# A nanobody against a PRC-barrel protein

One phenylalanine stands out as the only aromatic residue in this binding site, a patch of strands, loops and a short helical stretch on a PRC-barrel domain containing protein from Euryarchaeota. The binder is a 118-residue nanobody, numbered sequentially rather than by an antibody scheme.

Target: MKTSDIIGKKVFDINANEVGKVSYIDFDLMDGVVNSIGISIGLMKKKIEIKPEDIKTVGDTIILNISKDEIL

Starting nanobody: QVQLVESGGGLVQPGGSLRLSCVASGFTSSVYTMNWFRQAPGKEREFVAGVFVFLDDTYYADSVKGRFTVSRDDAKNTVYLQMNSLKPEDTGVYYCKRHDYRRGESLWGQGTQVTVSS

Modelled complex:
Amino acid sequence: MKTSDIIGKKVFDINANEVGKVSYIDFDLMDGVVNSIGISIGLMKKKIEIKPEDIKTVGDTIILNISKDEIL
Amino acid sequence: QVQLVESGGGLVQPGGSLRLSCVASGFTSSVYTMNWFRQAPGKEREFVAGVFVFLDDTYYADSVKGRFTVSRDDAKNTVYLQMNSLKPEDTGVYYCKRHDYRRGESLWGQGTQVTVSS
Repeated sequence: MKTSDIIGKKVFDINANEVGKVSYIDFDLMDGVVNSIGISIGLMKKKIEIKPEDIKTVGDTIILNISKDEIL
Repeated sequence: QVQLVESGGGLVQPGGSLRLSCVASGFTSSVYTMNWFRQAPGKEREFVAGVFVFLDDTYYADSVKGRFTVSRDDAKNTVYLQMNSLKPEDTGVYYCKRHDYRRGESLWGQGTQVTVSS
């Protein structure tokens, strides 16, 4: 299991619209908690953060519980 | 109904190995992390290693990298901590912690004692 397996996975919203790709994970070592997950949108410069609770499923892709409009 | 149970602790000489288990029961969420922490007498509890199950990824504290390995057996709802090349400074109570992102809640196990002494 590699620590980078999630980086680059495509992310889709609740309506199956593509949001972007996973770029980074913000992990708190003191509490052992993921604070947020960074998503790259479009042509590389725009990034947003989602919370772990916004994730519906993780497989070959990530599906969110929220719409793309709620993220932006 | 929900619980975490650690096992596998014991007394071992420096350079030895132990394998800890953390068995989870009563949980239904797939969005969680499972982490190992440890606490030596008179010290604060510290992160050792973890698996981000919802990300299929692992992470280690610098002090244990190369010596400790986290693995899991999803069929048994168990996370393991393989500890090799043990040192006296690894002595402490090892705790399993699960954080459930759906509920926003964390649960700790009871702990298992690891003692590294000649």

Every structure here is a model, and every verdict on binding comes from computation rather than measurement. Each mutant is made from, and compared with, the best design so far, called the parent.

## The strand surface and its borders

Q: What happens with T33V in CDR1 and L55M in CDR2?

A: Predicted binding is stronger, and this mutant becomes the parent. Binder residue 33 trades a hydrogen bond to the target's Gly32 backbone for contact with that lone aromatic, Phe27. Binder Leu55 lay against target Ile6 and Ile25, whereas methionine reaches Ile6, Ile55, Val58 and Ile62. Both new side chains plausibly suit this greasy surface, though their contributions cannot be separated.

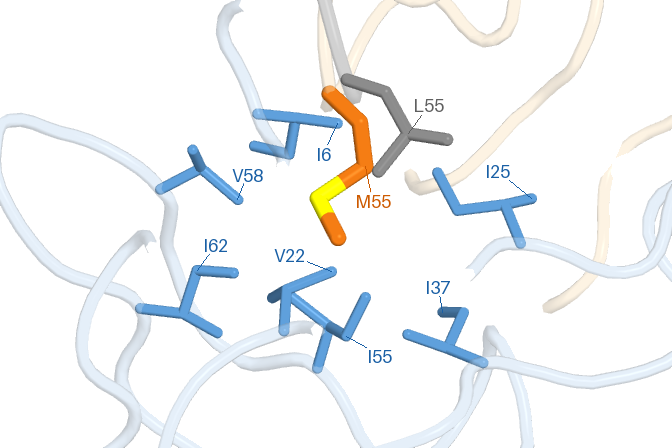
L55M near target Ile6, Ile25, Ile55, Val58 and Ile62, with the old side chain gray, the new one orange and target residues blue. Only one of the repeated predictions is pictured each time, with dashes for its possible hydrogen bonds; a bond that most other predictions lack is treated as absent in the text.

Q: How does the nanobody fare with N35K in CDR1 and Y101R in CDR3?

A: It is predicted to bind far worse, and no reliable pose emerges. In the parent, binder Asn35 and Tyr101 hydrogen-bond to the backbone of target Gly32 and Val34, respectively. Long, positively charged replacements may be unable to reproduce that close fit.

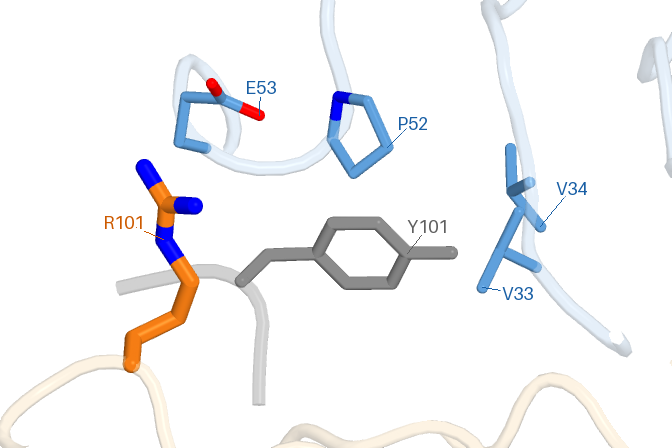
Y101R, laid onto the parent's pose, beside target Val33, Val34, Pro52 and Glu53.

Q: What is the effect of V31L in CDR1 with F54I in CDR2?

A: The mutant comes out far ahead in the prediction and is the new parent. Binder Val31 rested on target Pro52, while leucine only grazes Pro52, Glu53 and Ile55. Binder Phe54 spanned target Ile55 through Val58, while isoleucine keeps just Val58. Nearby, binder Phe52 exchanges target Ile37 for Ile55. These contacts do not explain so large a gain.

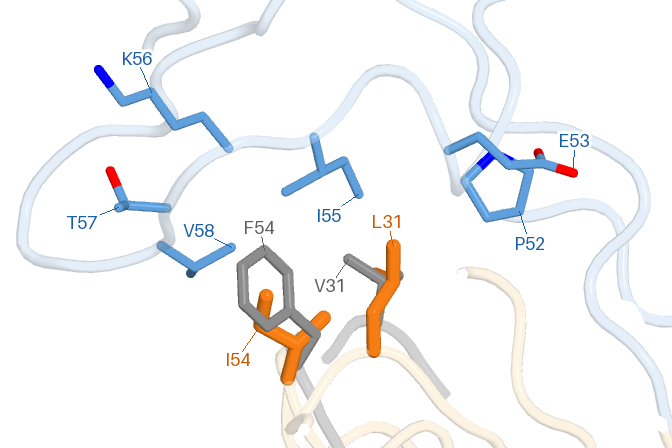
F54I and V31L beside target Pro52, Glu53, Ile55 and Val58.

Q: What do F52M in CDR2 and R102Y in CDR3 do?

A: The pair is computed to be highly unfavorable, with no trustworthy placement on the target. The parent's Phe52 lies against target Val34 and Ile55, and its Arg102 hydrogen-bonds to the backbone of target Glu53 and Ile55. Flexible methionine may fill the ring's space poorly, but either substitution could be responsible.

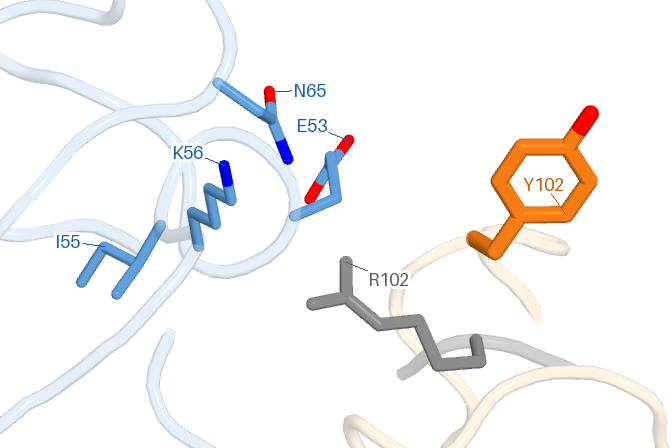
R102Y near target Glu53, Ile55, Lys56 and Asn65.

## CDR1 and its partners

Q: How does a mutant with L31F, F52M and H99Y compare?

A: Its predicted binding is much weaker, and its pose is uncertain. Larger rings replace binder Leu31, at the edge near target Pro52, and binder His99, a CDR3 residue against target Val33. Crowding is possible, as is a cost from again removing the binder's Phe52.

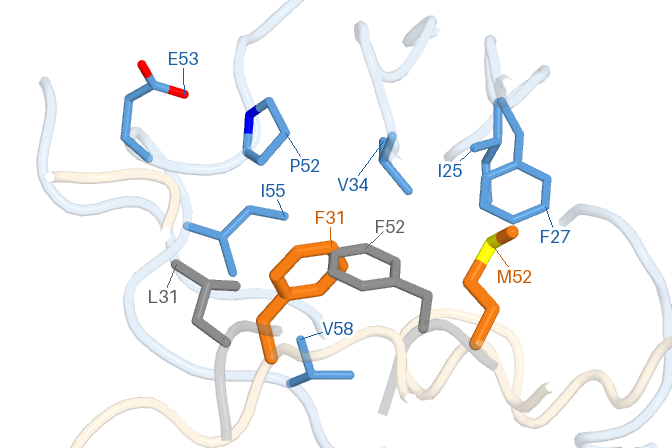
L31F and F52M amid target Phe27, Val34, Pro52 and Ile55.

Q: What follows from L31S and V33W, both in CDR1?

A: This mutant falls far behind in the prediction and finds no dependable pose. Serine shortens a binder side chain that made only glancing contact. Tryptophan may be too bulky where the parent's Val33 meets target Phe27.

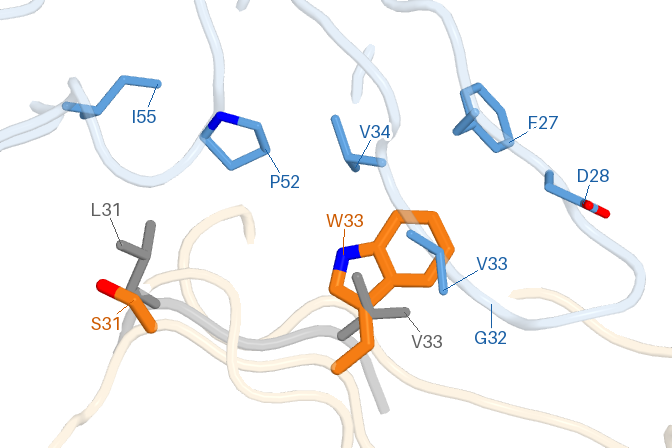
V33W and L31S near target Phe27, Gly32, Val34 and Pro52.

Q: What about L31V and V33L, together with D56S in CDR2?

A: Predicted binding is far weaker, and the nanobody shifts position. Binder Val31 now meets target Val34, and binder Leu33 spreads across target Phe27, Leu29 and Gly32. Binder residue 56 gives up a faint contact with target Thr3. The binder's Asn35 hydrogen bond moves from the target's Gly32 backbone to that of Leu29. Leucine may force this displacement, which would again suggest limited room at binder position 33.

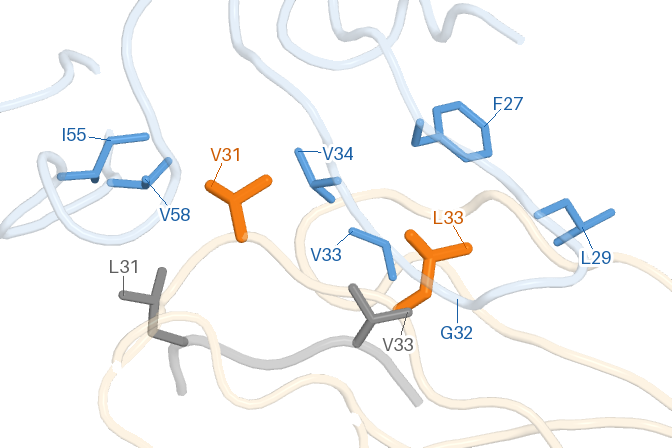
V33L and L31V beside target Phe27, Leu29, Gly32 and Val34.

## The CDR2 and CDR3 contacts

Q: Where do D57P in CDR2 and R102K in CDR3 leave the design?

A: It is predicted to bind worse. Proline only brushes target Ile25, where binder Asp57 made firmer contact. Lysine keeps the charge of binder Arg102 but loses its hydrogen bonds to the backbone of target Glu53 and Ile55. Binder Phe52 also parts from target Ile55. The loss may reflect this loosening, with no compensating contact.

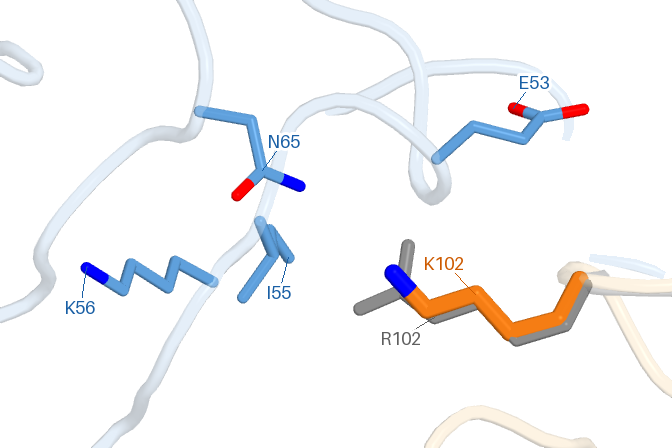
R102K near target Glu53, Ile55 and Asn65.

Q: What is the result of combining F52E, M55Y and Y101F?

A: The combination is computed to be strongly unfavorable and yields no credible pose. Glutamate would bring a charge against target Val34 and Ile55. Tyrosine puts a rigid ring where binder Met55 fits among target Ile6, Ile25 and Ile37. Binder residue 101, beside target Pro52 and Glu53, loses its hydroxyl. Any of these could contribute.

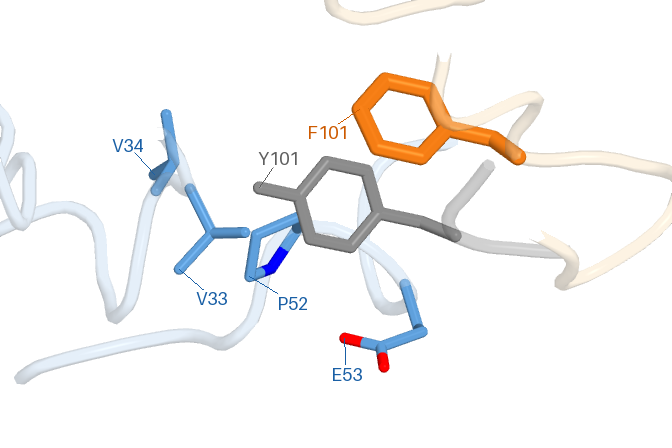
Y101F, laid onto the parent's pose, beside target Val34, Pro52 and Glu53.

Q: How do D57E and Y59F in CDR2 perform alongside R102S?

A: The mutant comes out ahead in the prediction and takes over as parent. Binder Glu57, one carbon longer than aspartate, keeps target Ile25, adds Ile6 and hydrogen-bonds to Ser4. Binder Phe59 covers target Ile25 as well as Phe27, and framework Phe37 gains target Met30. Binder Ser102 makes no lasting contact, so the arginine's hydrogen bonds are dispensable in this combination.

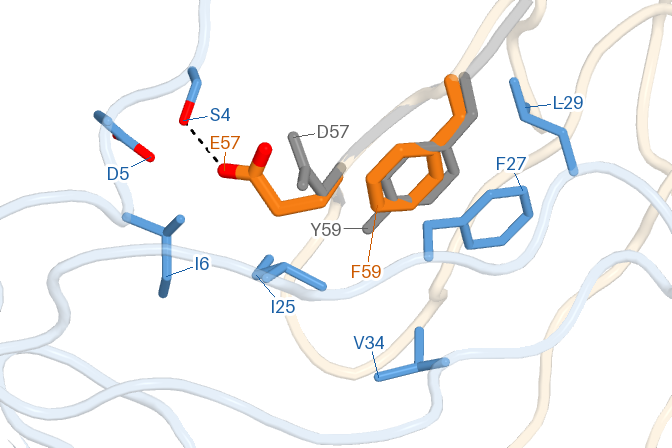
D57E and Y59F near target Ser4, Ile6, Ile25 and Phe27.

Q: What comes of I54R, M55I and H99R?

A: Predicted binding is far weaker, with no well-defined pose. Arginines replace binder Ile54, against target Ile55 and Val58, and binder His99, against target Val33, probably placing charge on nonpolar surface. Isoleucine may also lack the reach of binder Met55 into the target's cluster of isoleucines.

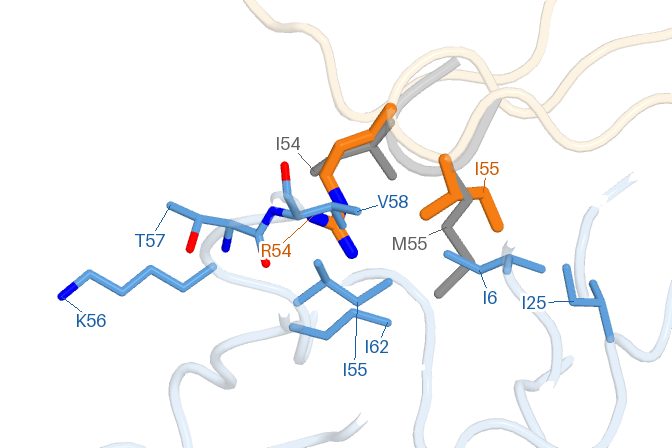
M55I and I54R, laid onto the parent's pose, among target Ile6, Ile25, Ile55 and Val58.

Q: What happens when E57D and F59Y restore two starting residues?

A: The mutant comes out behind in the prediction. Binder Asp57 keeps target Ile25 but loses Ile6 and the Ser4 hydrogen bond. Binder Tyr59 meets target Ile25 and Phe27 just as phenylalanine does, while framework Phe37 loses target Met30. Because binder Ser102 is unchanged, the comparison supports Glu57 and Phe59 as a pair, and the contacts suggest that glutamate's reach matters more.

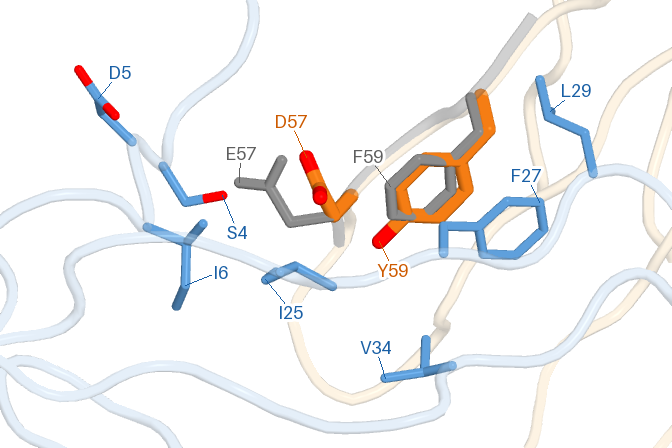
F59Y and E57D near target Ser4, Ile6, Ile25 and Phe27.

## Around the hydrogen bonds

Q: What do N35Q and Y101V do to the design?

A: It is predicted to bind much worse and cannot be placed with confidence. Glutamine keeps the amide of binder Asn35 but may overshoot the target's Gly32 backbone. Valine lacks the ring and hydroxyl of binder Tyr101, which hydrogen-bonds to the target's Val34 backbone and lies along Pro52 and Glu53.

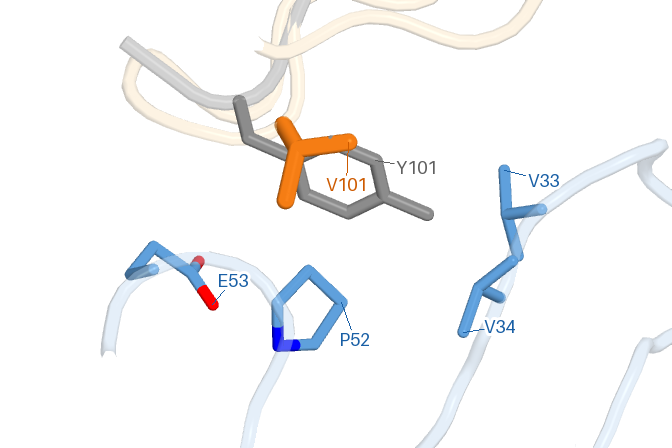
Y101V, laid onto the parent's pose, beside target Val34, Pro52 and Glu53.

Q: How does the CDR2 pair F52Y and E57S fare?

A: It falls well behind in the prediction, and the pose is unreliable. Tyrosine adds a hydroxyl where binder Phe52 sits among nonpolar target Val34, Pro52 and Ile55. Serine is probably too short to bridge target Ser4, Ile6 and Ile25 as binder Glu57 does.

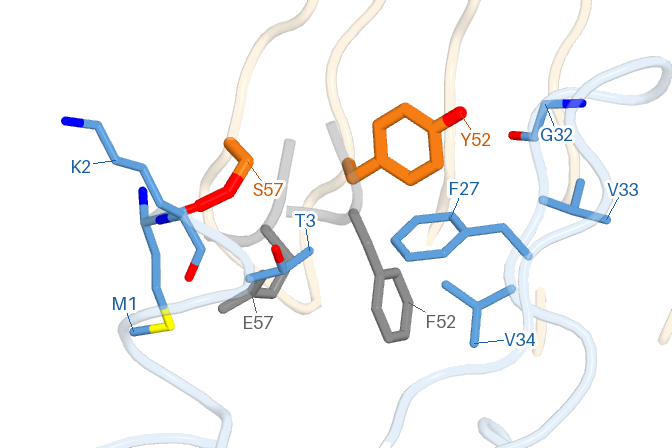
F52Y and E57S, with target Lys2, Thr3, Phe27 and Val34 drawn.

Q: And F52Y with N35D?

A: These substitutions are computed to be very unfavorable, leaving the pose unresolved. Aspartate cannot donate a side-chain hydrogen bond as binder Asn35 can at target Gly32, and it brings negative charge near target Asp31. The added hydroxyl at binder position 52 may contribute too.

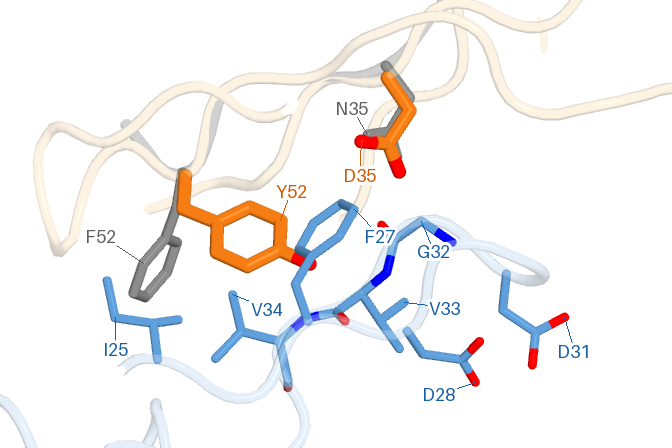
F52Y and N35D, laid onto the parent's pose, near target Phe27, Asp31, Gly32 and Val34.

Q: What is the effect of L31W with E57I?

A: Predicted binding is much weaker. Binder residue 31 moves from target Pro52 and Glu53 to Glu53 and Ile55. Binder Ile57 keeps target Ile6 and Ile25 and adds Thr3, but forfeits the Ser4 hydrogen bond. Binder Phe37 loses target Met30 and Asp31, and binder Phe52 loses target Ile55. The added hydrophobic bulk seems to disturb the wider fit.

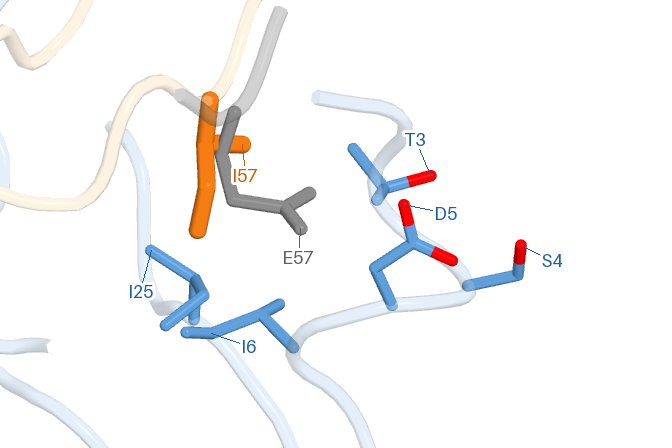
E57I beside target Thr3, Ser4, Ile6 and Ile25.

## The whole interface

The best design carries V31L, T33V, F54I, L55M, D57E, Y59F and R102S. It is predicted to bind far better than the starting nanobody, with a confidently modelled interface.

Final nanobody: QVQLVESGGGLVQPGGSLRLSCVASGFTSSLYVMNWFRQAPGKEREFVAGVFVIMDETFYADSVKGRFTVSRDDAKNTVYLQMNSLKPEDTGVYYCKRHDYSRGESLWGQGTQVTVSS

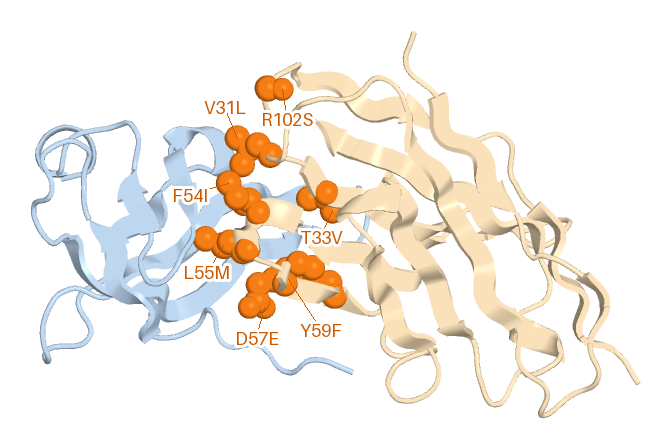
The final complex, with the target pale blue, the binder pale orange and side chains that differ from the start as orange spheres.

The predictions favor closely fitted nonpolar side chains over the target's strands. Binder Val33, Phe47 and Phe59 surround target Phe27, and binder Phe52 covers target Val34, Pro52 and Ile55. Binder Ile54 meets target Val58, flexible binder Met55 reaches the isoleucine cluster, and binder His99 rests on target Val33. Medium-sized binder Leu31 borders target Pro52 and Glu53.

Polar groups appear to need the right length and bonding ability. Binder Asn35, Lys97 and Tyr101 hydrogen-bond to the backbone of target Gly32, Asp31 and Val34, respectively. Binder Glu57 reaches target Ser4, and binder Asp56 forms a salt bridge with target Lys2. Binder position 102 can do without a steady contact.

The predictions argue against large rings at binder position 31, anything bigger than valine at 33, charge against the nonpolar patch, and replacing binder Asn35, Phe52 or Tyr101. Every mutant carries several substitutions, so these preferences remain inferences from combinations.